# Mutating a minibinder against a Paenibacillus acetyltransferase

The target was a Gcn5-like N-acetyltransferase from Paenibacillus, or possibly one domain of it. Its binding site lay mostly on β-strands and neighbouring loops, where hydrophobic and charged side chains mingled.

Target sequence: MSSPHDPSSSPNHNHSMSGHHHPAQPEPLFHVHPMTEEEAQDICTWKYEPPYQLYGFLPWEQMKALGIEMGDPDIRRKQYVSVKNRKEELIGFAQYFPLVGVTRIGLGMRPDLLGHGKGAAFVQAIVSDAVRRHPEDEIDLEVLTWNHRAIRAYQTAGFLITDTYERPTPEGMGEFHCMVYQPEAHLAE

Starting minibinder, 90 residues: SKMEGFMSLYDFIKKNIKDGDIREEENVRRTVSVFSEYNDIDLSEEKFEKIVDLRTEILNKKPPVKFGDNAGYVFGYLQKLFKKFLKKVK

Here is the predicted structure of the unmutated complex.
Amino acid sequence: MSSPHDPSSSPNHNHSMSGHHHPAQPEPLFHVHPMTEEEAQDICTWKYEPPYQLYGFLPWEQMKALGIEMGDPDIRRKQYVSVKNRKEELIGFAQYFPLVGVTRIGLGMRPDLLGHGKGAAFVQAIVSDAVRRHPEDEIDLEVLTWNHRAIRAYQTAGFLITDTYERPTPEGMGEFHCMVYQPEAHLAE
Amino acid sequence: SKMEGFMSLYDFIKKNIKDGDIREEENVRRTVSVFSEYNDIDLSEEKFEKIVDLRTEILNKKPPVKFGDNAGYVFGYLQKLFKKFLKKVK
Repeated sequence: MSSPHDPSSSPNHNHSMSGHHHPAQPEPLFHVHPMTEEEAQDICTWKYEPPYQLYGFLPWEQMKALGIEMGDPDIRRKQYVSVKNRKEELIGFAQYFPLVGVTRIGLGMRPDLLGHGKGAAFVQAIVSDAVRRHPEDEIDLEVLTWNHRAIRAYQTAGFLITDTYERPTPEGMGEFHCMVYQPEAHLAE
Repeated sequence: SKMEGFMSLYDFIKKNIKDGDIREEENVRRTVSVFSEYNDIDLSEEKFEKIVDLRTEILNKKPPVKFGDNAGYVFGYLQKLFKKFLKKVK
């Protein structure tokens, strides 16, 4: 029997900001929200150039009709988030795929934003949210070994390569790194 | 072929991922067999059964979580577990 109450709410009234023009605590470049149906439709229109076409989705009507991934409203609600910039523009998404003791992140940035130096901040916003949602899980991801841009962004965000293997994809066999979020592993030991 | 074994297992996971059938003993054994063959690893019966037991224990350690519909992610995770357990039985 489900409970109607939210047990974790707390008051969070903060002091008003003064009129000073000094650096406030930096506001994040990106923030994470539950994915809406409209955002899922938008994301399904994104086209990735070869060799990145594996990261694209089917057209929205097919995703919805097949009831897969973000086209399934329960999976979308439980596993998918949208990433927006400070102007509230949709710039990416993530999936928190549930495994046993592991939350696997799938993610994608809007194609026109790739290669503009924001990948690490994008990943950092997502992994911070993933850790908050799943504090007892190992957080990992998979990345195709040829995708050097993504690998560098993940490493900068605190992920380490822990395994490499081949596995099937819808487009055939691919070679993947598994990378695990270990922000403290950069310590000098 | 080794590739045919992998693709057949991938297709099975894709069809059954939402139903949790990959936790059933027969499918755990199949998965260990496919991964051993693909990696050219000749497991003794004792080591094979140990890996099957370790994987079954992990997969049943917490209440089942409904997997999403990404068979690739599930396949990769099971392969990672196999490699982890292979190290434990060496």

All structures and binding effects described here were computed, not measured.

The binder's fourth helix made most of the starting contacts, reaching target Phe97, Leu99, Arg104, Glu138, Asp140 and the stretch from Asp163 to Pro168. The preceding loop also touched the target, while the first helix rested on target Pro168 and Met173. Each candidate was built from and compared with the current lead, initially this design. Mutations always refer to the binder.

## Candidate 1

Leucine 59 to methionine and lysine 66 to alanine sharply reduced predicted binding, leaving no reliable pose. Binder Leu59 had only grazed target Val100, and Lys66 target Gln79 and Pro98. Such light contacts did not explain the loss.

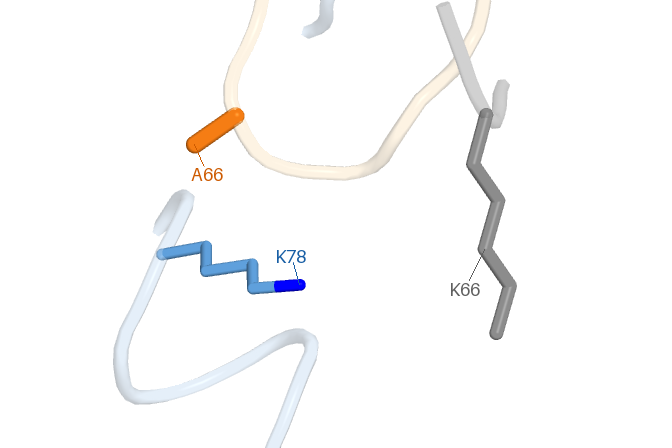
Lysine 66 to alanine near target Lys78, overlaid on the earlier pose, with the old side chain gray, the new one orange and target residues blue. Only one of the repeated predictions is pictured each time, with dashes for its possible hydrogen bonds; the text follows the consensus of the predictions, so the two can differ.

## Candidate 2

With tyrosine 10 to arginine, tyrosine 38 to serine and aspartate 69 to glutamate, the modelled interface deteriorated badly and the binder could not be placed confidently. Binder Tyr10 had packed against target Pro168, Tyr38 had hydrogen-bonded to target Glu166, and Asp69 to the backbone of target Glu69. Any of these could have mattered.

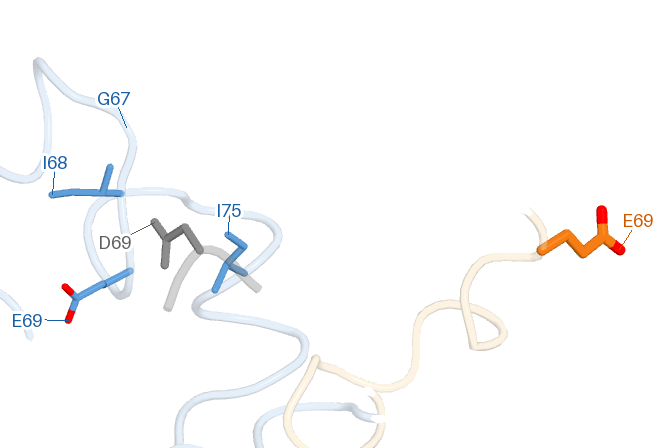
Aspartate 69 to glutamate, overlaid on the earlier pose beside target Ile68 and Glu69.

## Candidate 3

Tyrosine 38 to arginine, leucine 59 to valine and lysine 80 to valine gave a much weaker predicted binder, with no dependable pose. Binder Lys80 had formed salt bridges with target Glu138 and Asp140. Short, uncharged valine could supply neither, a plausible cost, though the other mutations may have contributed.

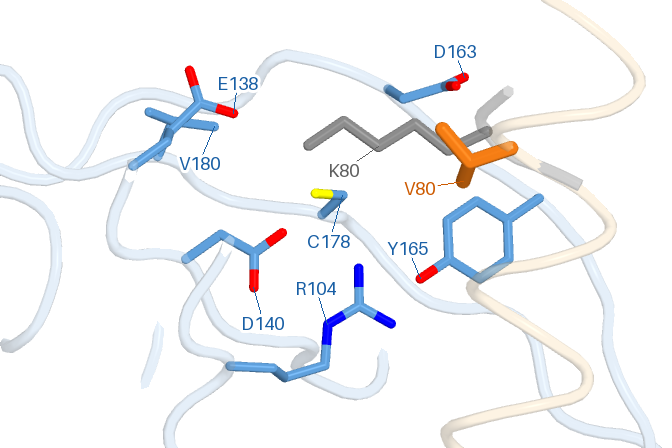
Lysine 80 to valine among target Arg104, Glu138, Asp140 and Cys178.

## Candidate 4

The combination of glycine 68 to serine, aspartate 69 to phenylalanine and glycine 76 to serine was far inferior by the score, and its placement was uncertain. Binder Gly68 had lain close to target Phe97, and Gly76 to target Arg104, Glu142, Tyr165 and Arg167. Even serine may have crowded these spots, while phenylalanine removed the Asp69 carboxylate.

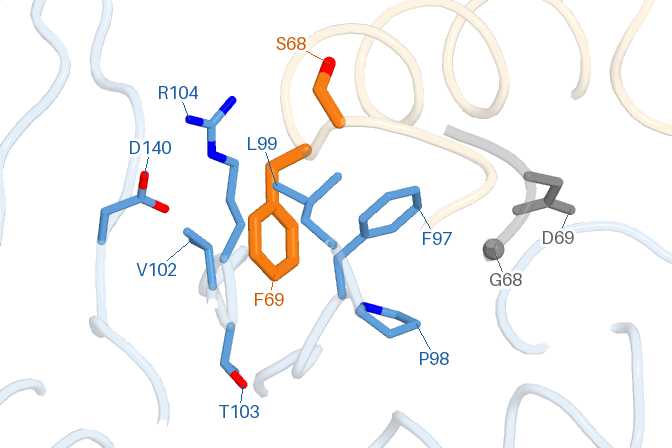
Aspartate 69 to phenylalanine and glycine 68 to serine, overlaid on the earlier pose with target Phe97, Pro98 and Leu99.

## Candidate 5

After phenylalanine 6 to lysine, valine 65 to methionine and lysine 80 to methionine, predicted binding fell steeply and no trustworthy pose emerged. Binder Phe6 and Val65 had made nonpolar contacts with target Met173 and Pro98, respectively. The mutations put a charge at the first contact and removed one from position 80, where methionine offered lysine's approximate length without its salt bridges.

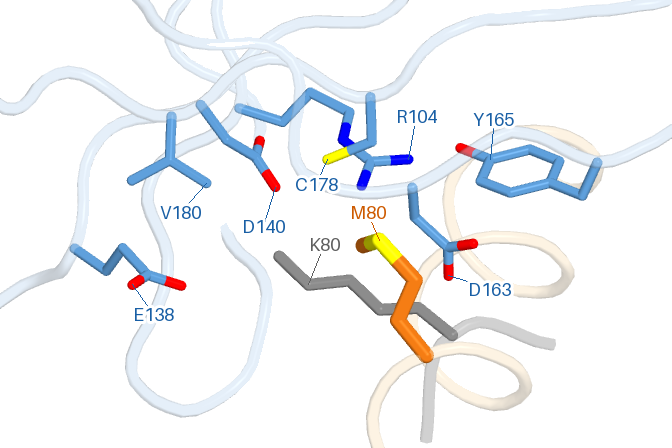
Lysine 80 to methionine near target Glu138, Asp140 and Cys178.

## Candidate 6

Tyrosine 10 to histidine, valine 74 to alanine and glycine 76 to lysine made the modelled interface much worse, with no settled pose. Smaller side chains may have weakened the packing of binder position 10 on target Pro168 and position 74 on target Phe97. Lys76 also brought bulk and positive charge to a position beside target Arg104 and Arg167.

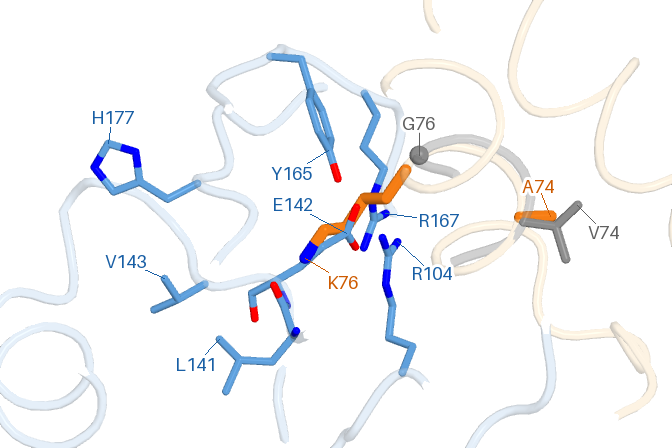
Glycine 76 to lysine and valine 74 to alanine, overlaid on the earlier pose with target Arg104, Glu142 and Arg167.

## Candidate 7

Carrying isoleucine 17 to tyrosine, glycine 68 to valine and glutamine 79 to arginine, this candidate was expected to be a far weaker binder and lacked a reliable pose. Binder Ile17 had no steady target contact, but Gln79 had packed against target Tyr165 and hydrogen-bonded to the Glu166 backbone. Arginine may have fitted that geometry poorly, or valine may have strained the loop.

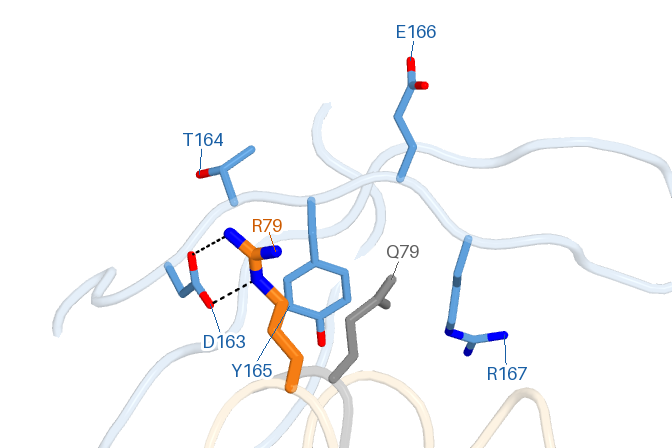
Glutamine 79 to arginine beside target Tyr165, Glu166 and Arg167.

## Candidate 8

Serine 8 to lysine, asparagine 27 to valine and isoleucine 58 to glutamine improved predicted binding, and all three were carried into the new lead. Binder Ile58 had merely brushed target Val100, whereas Gln58 hydrogen-bonded to its backbone, something a hydrocarbon side chain cannot do. Positions 8 and 27 made no steady target contact before or after. The bond was thus a plausible explanation, although untested alone.

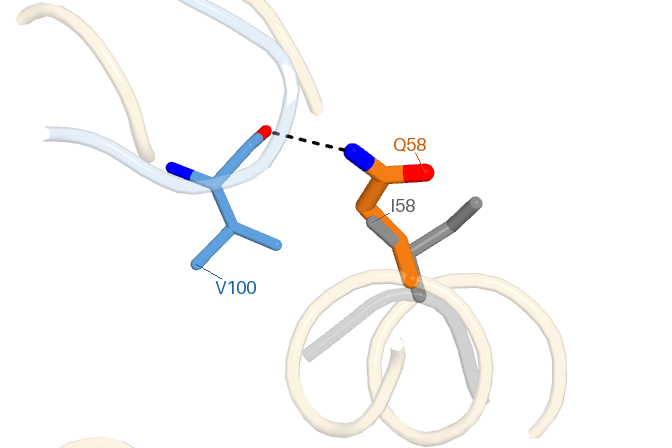
Isoleucine 58 to glutamine beside target Val100.

## Candidate 9

Tyrosine 73 to tryptophan with lysine 87 to arginine was inferior by the score. Binder Trp73 kept tyrosine's contacts with target Phe97 and Arg104 and added Gly106, while position 87 stayed without a steady partner. Elsewhere, binder Leu59 gained packing on target Val100, but Gln58 and Lys83 lost their hydrogen bonds to the backbones of target Val100 and Thr164. Those losses may have outweighed the extra packing.

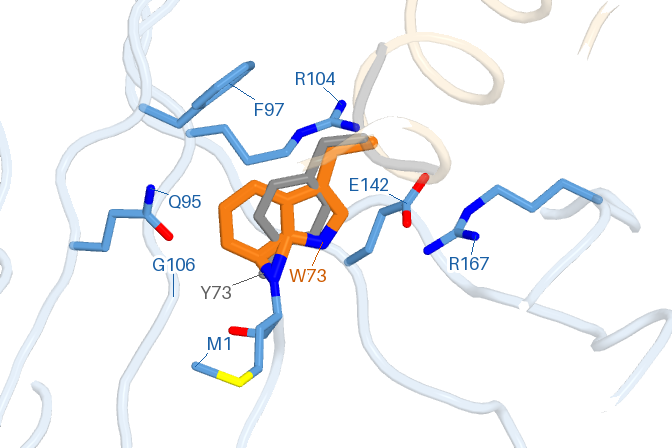
Tyrosine 73 to tryptophan with target Phe97, Arg104 and Gly106.

## Candidate 10

The modelled interface deteriorated severely with glutamine 58 to leucine, aspartate 69 to arginine and glycine 72 to serine, and no confident placement remained. Leucine could not reproduce the side-chain bond to target Val100, and position 69 reversed its charge. Binder Gly72 had hydrogen-bonded through its backbone to target Arg167, a close approach that a side chain might obstruct.

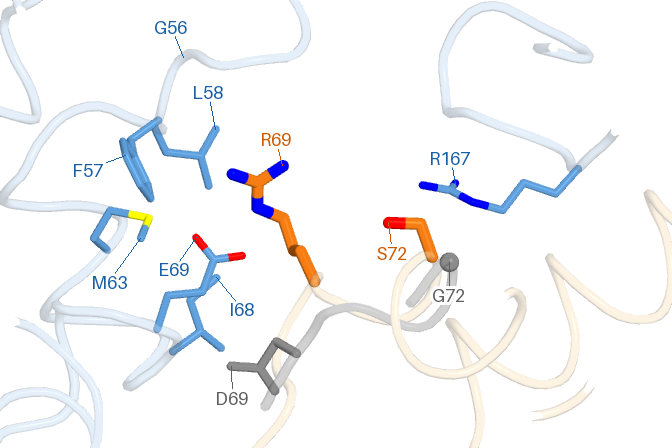
Aspartate 69 to arginine and glycine 72 to serine, with target Ile68, Glu69 and Arg167.

## Candidate 11

Leucine 59 to phenylalanine, phenylalanine 75 to alanine and lysine 80 to methionine greatly reduced predicted binding and left the pose unresolved. Alanine removed the binder ring that had lain against target Arg167 and Pro168, and methionine again removed the charge that paired with target Glu138 and Asp140. Their separate costs were unknown.

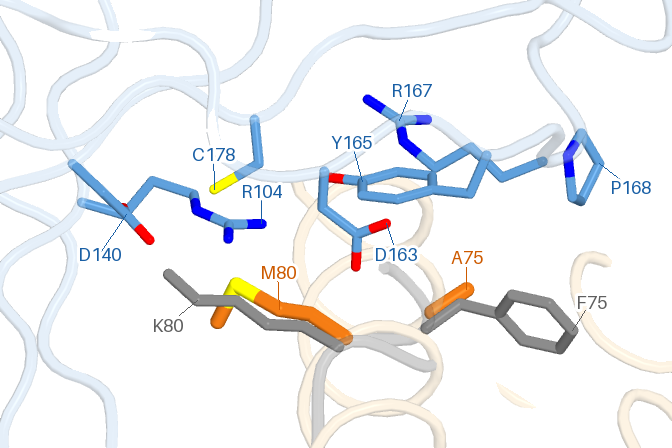
Lysine 80 to methionine and phenylalanine 75 to alanine, with target Asp140, Arg167 and Pro168.

## Candidate 12

Aspartate 19 to asparagine, aspartate 69 to phenylalanine and tyrosine 73 to phenylalanine produced a much weaker expected binder, though it kept a pose. Binder Phe69 packed against target Ile68 and Glu69 but lost aspartate's hydrogen bond. Phe73 added contacts with target Ile105 and Gly106, binder Tyr10 gained target Thr169, and position 19 had no steady partner. More packing did not ensure a better prediction, and the contacts left the size of the drop unexplained.

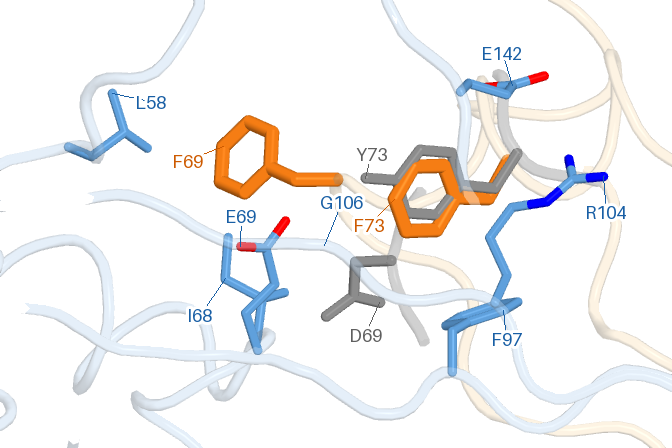
Tyrosine 73 to phenylalanine and aspartate 69 to phenylalanine, with target Ile68, Glu69, Phe97 and Arg104.

## Candidate 13

Glycine 5 to asparagine and tyrosine 73 to tryptophan improved the modelled interface greatly, and both joined the current lead. Binder position 5 had no steady target contact either way. Trp73 again added target Gly106 to its contacts with Phe97 and Arg104, this time without hydrogen bonds being lost elsewhere. The broader ring may have covered the strand surface better. Yet candidate 9 had carried the same tryptophan and fared worse, so the accompanying mutation appeared to matter.

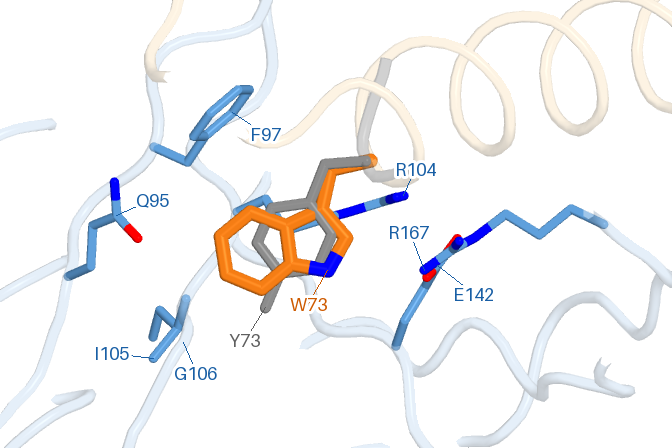
Tyrosine 73 to tryptophan with target Gln95, Phe97, Arg104 and Gly106.

## Candidate 14

Isoleucine 13 to valine and lysine 87 to arginine lowered predicted binding drastically, with no credible pose. Neither binder position had steadily touched the target, so contacts offered no explanation. Arg87 had also appeared in candidate 9, making it a suspect, though an unproven one.

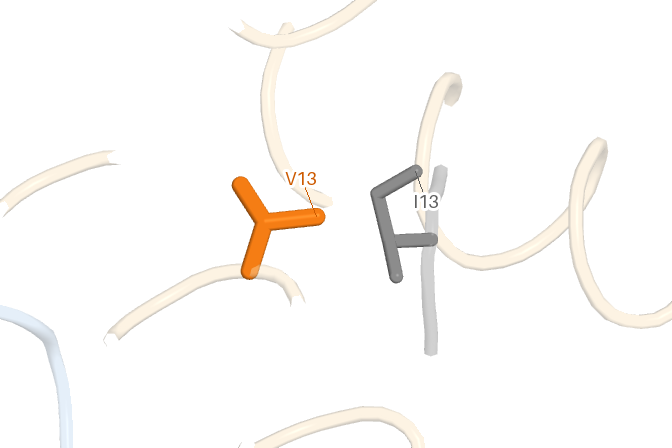
Isoleucine 13 to valine, overlaid on the earlier pose, with no target residue near enough to draw.

## Candidate 15

With tyrosine 38 to histidine, valine 65 to lysine and lysine 80 to methionine, the candidate was far inferior by the score and could not be positioned reliably. Binder Tyr38 had bonded to target Glu166, and Val65 had only skimmed target Pro98. Every candidate lacking Lys80 had lost its pose, consistent with a need for its salt bridges, although other mutations were always present.

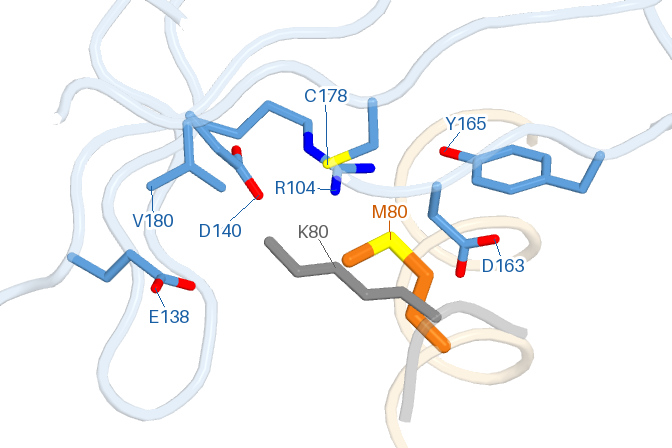
Lysine 80 to methionine with target Arg104, Glu138 and Asp140.

## Candidate 16

Tyrosine 38 to arginine, aspartate 69 to glutamate and valine 74 to leucine markedly reduced predicted binding. Binder Arg38 replaced a hydrogen bond to target Glu166 with a salt bridge, and Met3 gained packing on target Met173. However, binder Glu69 kept only its packing on target Ile68, losing the hydrogen bond, and Leu74 left target Phe97 and just grazed Leu99. The new ion pair apparently could not compensate for the poorer fit.

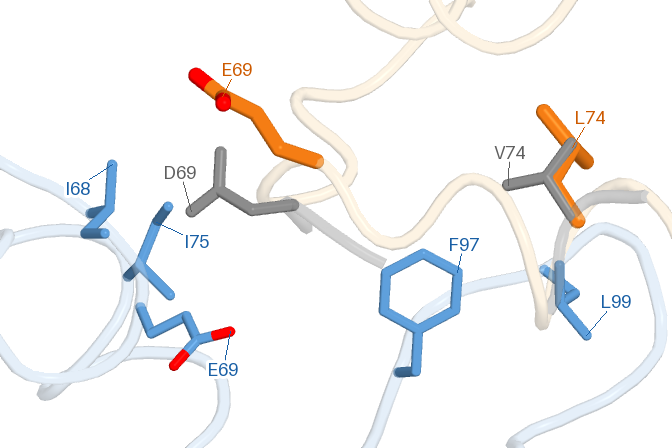
Aspartate 69 to glutamate and valine 74 to leucine, with target Ile68, Phe97 and Leu99.

## Candidate 17

Arginine 55 to methionine, proline 64 to glutamate and lysine 66 to glutamate gave a stronger expected binder, and all three were kept. Binder positions 55 and 64 had no steady target contact before or after. Glu66 gave up lysine's salt bridge with target Asp72 and lightly touched Pro98.

Binder Val65 gained packing on target Leu99 and Val100, and Met3 on target Met173. Meanwhile, binder Phe67 lost target Phe97 and Pro98, and Asp69 lost its hydrogen bond to target Glu69, suggesting that bond was dispensable here. Replacing proline may have let the loop settle differently, but no mutation was isolated.

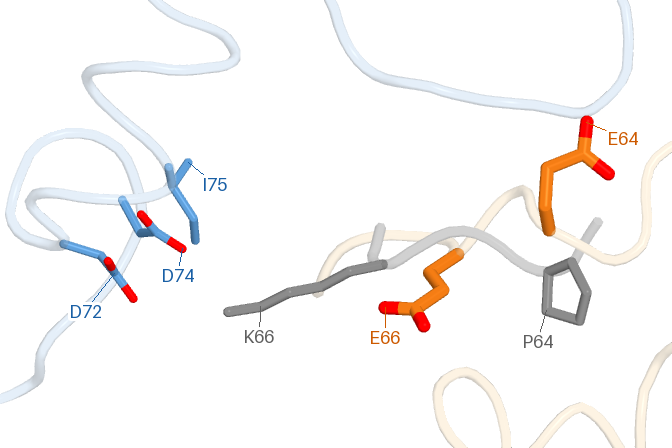
Lysine 66 to glutamate and proline 64 to glutamate, with target Asp72, Asp74 and Ile75.

## The final design and what the target wants

Candidate 17 was the overall best, combining the mutations from candidates 8, 13 and 17. It had a confidently modelled interface and was predicted to bind far better than the starting design.

Final sequence: SKMENFMKLYDFIKKNIKDGDIREEEVVRRTVSVFSEYNDIDLSEEKFEKIVDLMTEQLNKKPEVEFGDNAGWVFGYLQKLFKKFLKKVK

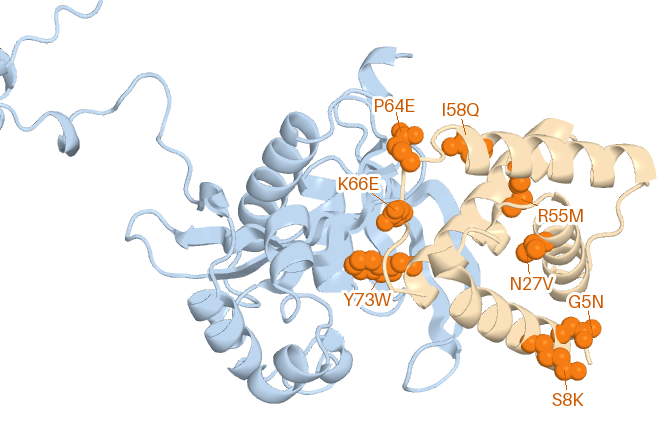
The whole final complex, with the target pale blue, the binder pale orange and side chains that differ from the start as orange spheres.

The predictions favored a fourth helix with large aromatic side chains spread over the target's surface. Binder Trp73 covered target Gln95, Phe97, Arg104, Gly106 and Glu142, Phe75 lay on target Arg167 and Pro168, and Tyr77 on target Leu99, Val100 and Val102. Compact Val74 met target Phe97. Nonpolar binder Val65 and Phe67 packed around target Leu99 and Val100, while Met3, Phe6, Met7 and Tyr10 covered target Met173 and Pro168.

The favored polar anchors were a long, positive side chain at binder position 80, facing target Glu138 and Asp140, and glutamines at 58 and 79, bonding to the backbones of target Val100 and Glu166. Binder Tyr38 also bonded to target Glu166, and Lys62 paired with target Asp137.

The predictions argued against neutralizing binder Lys80, enlarging Gly68, Gly72 or Gly76, replacing Tyr38 or Asp69, resizing Val74, or introducing Arg87. Because every candidate combined mutations, these cautions were inferences from patterns. An added contact or salt bridge did not by itself ensure better predicted binding.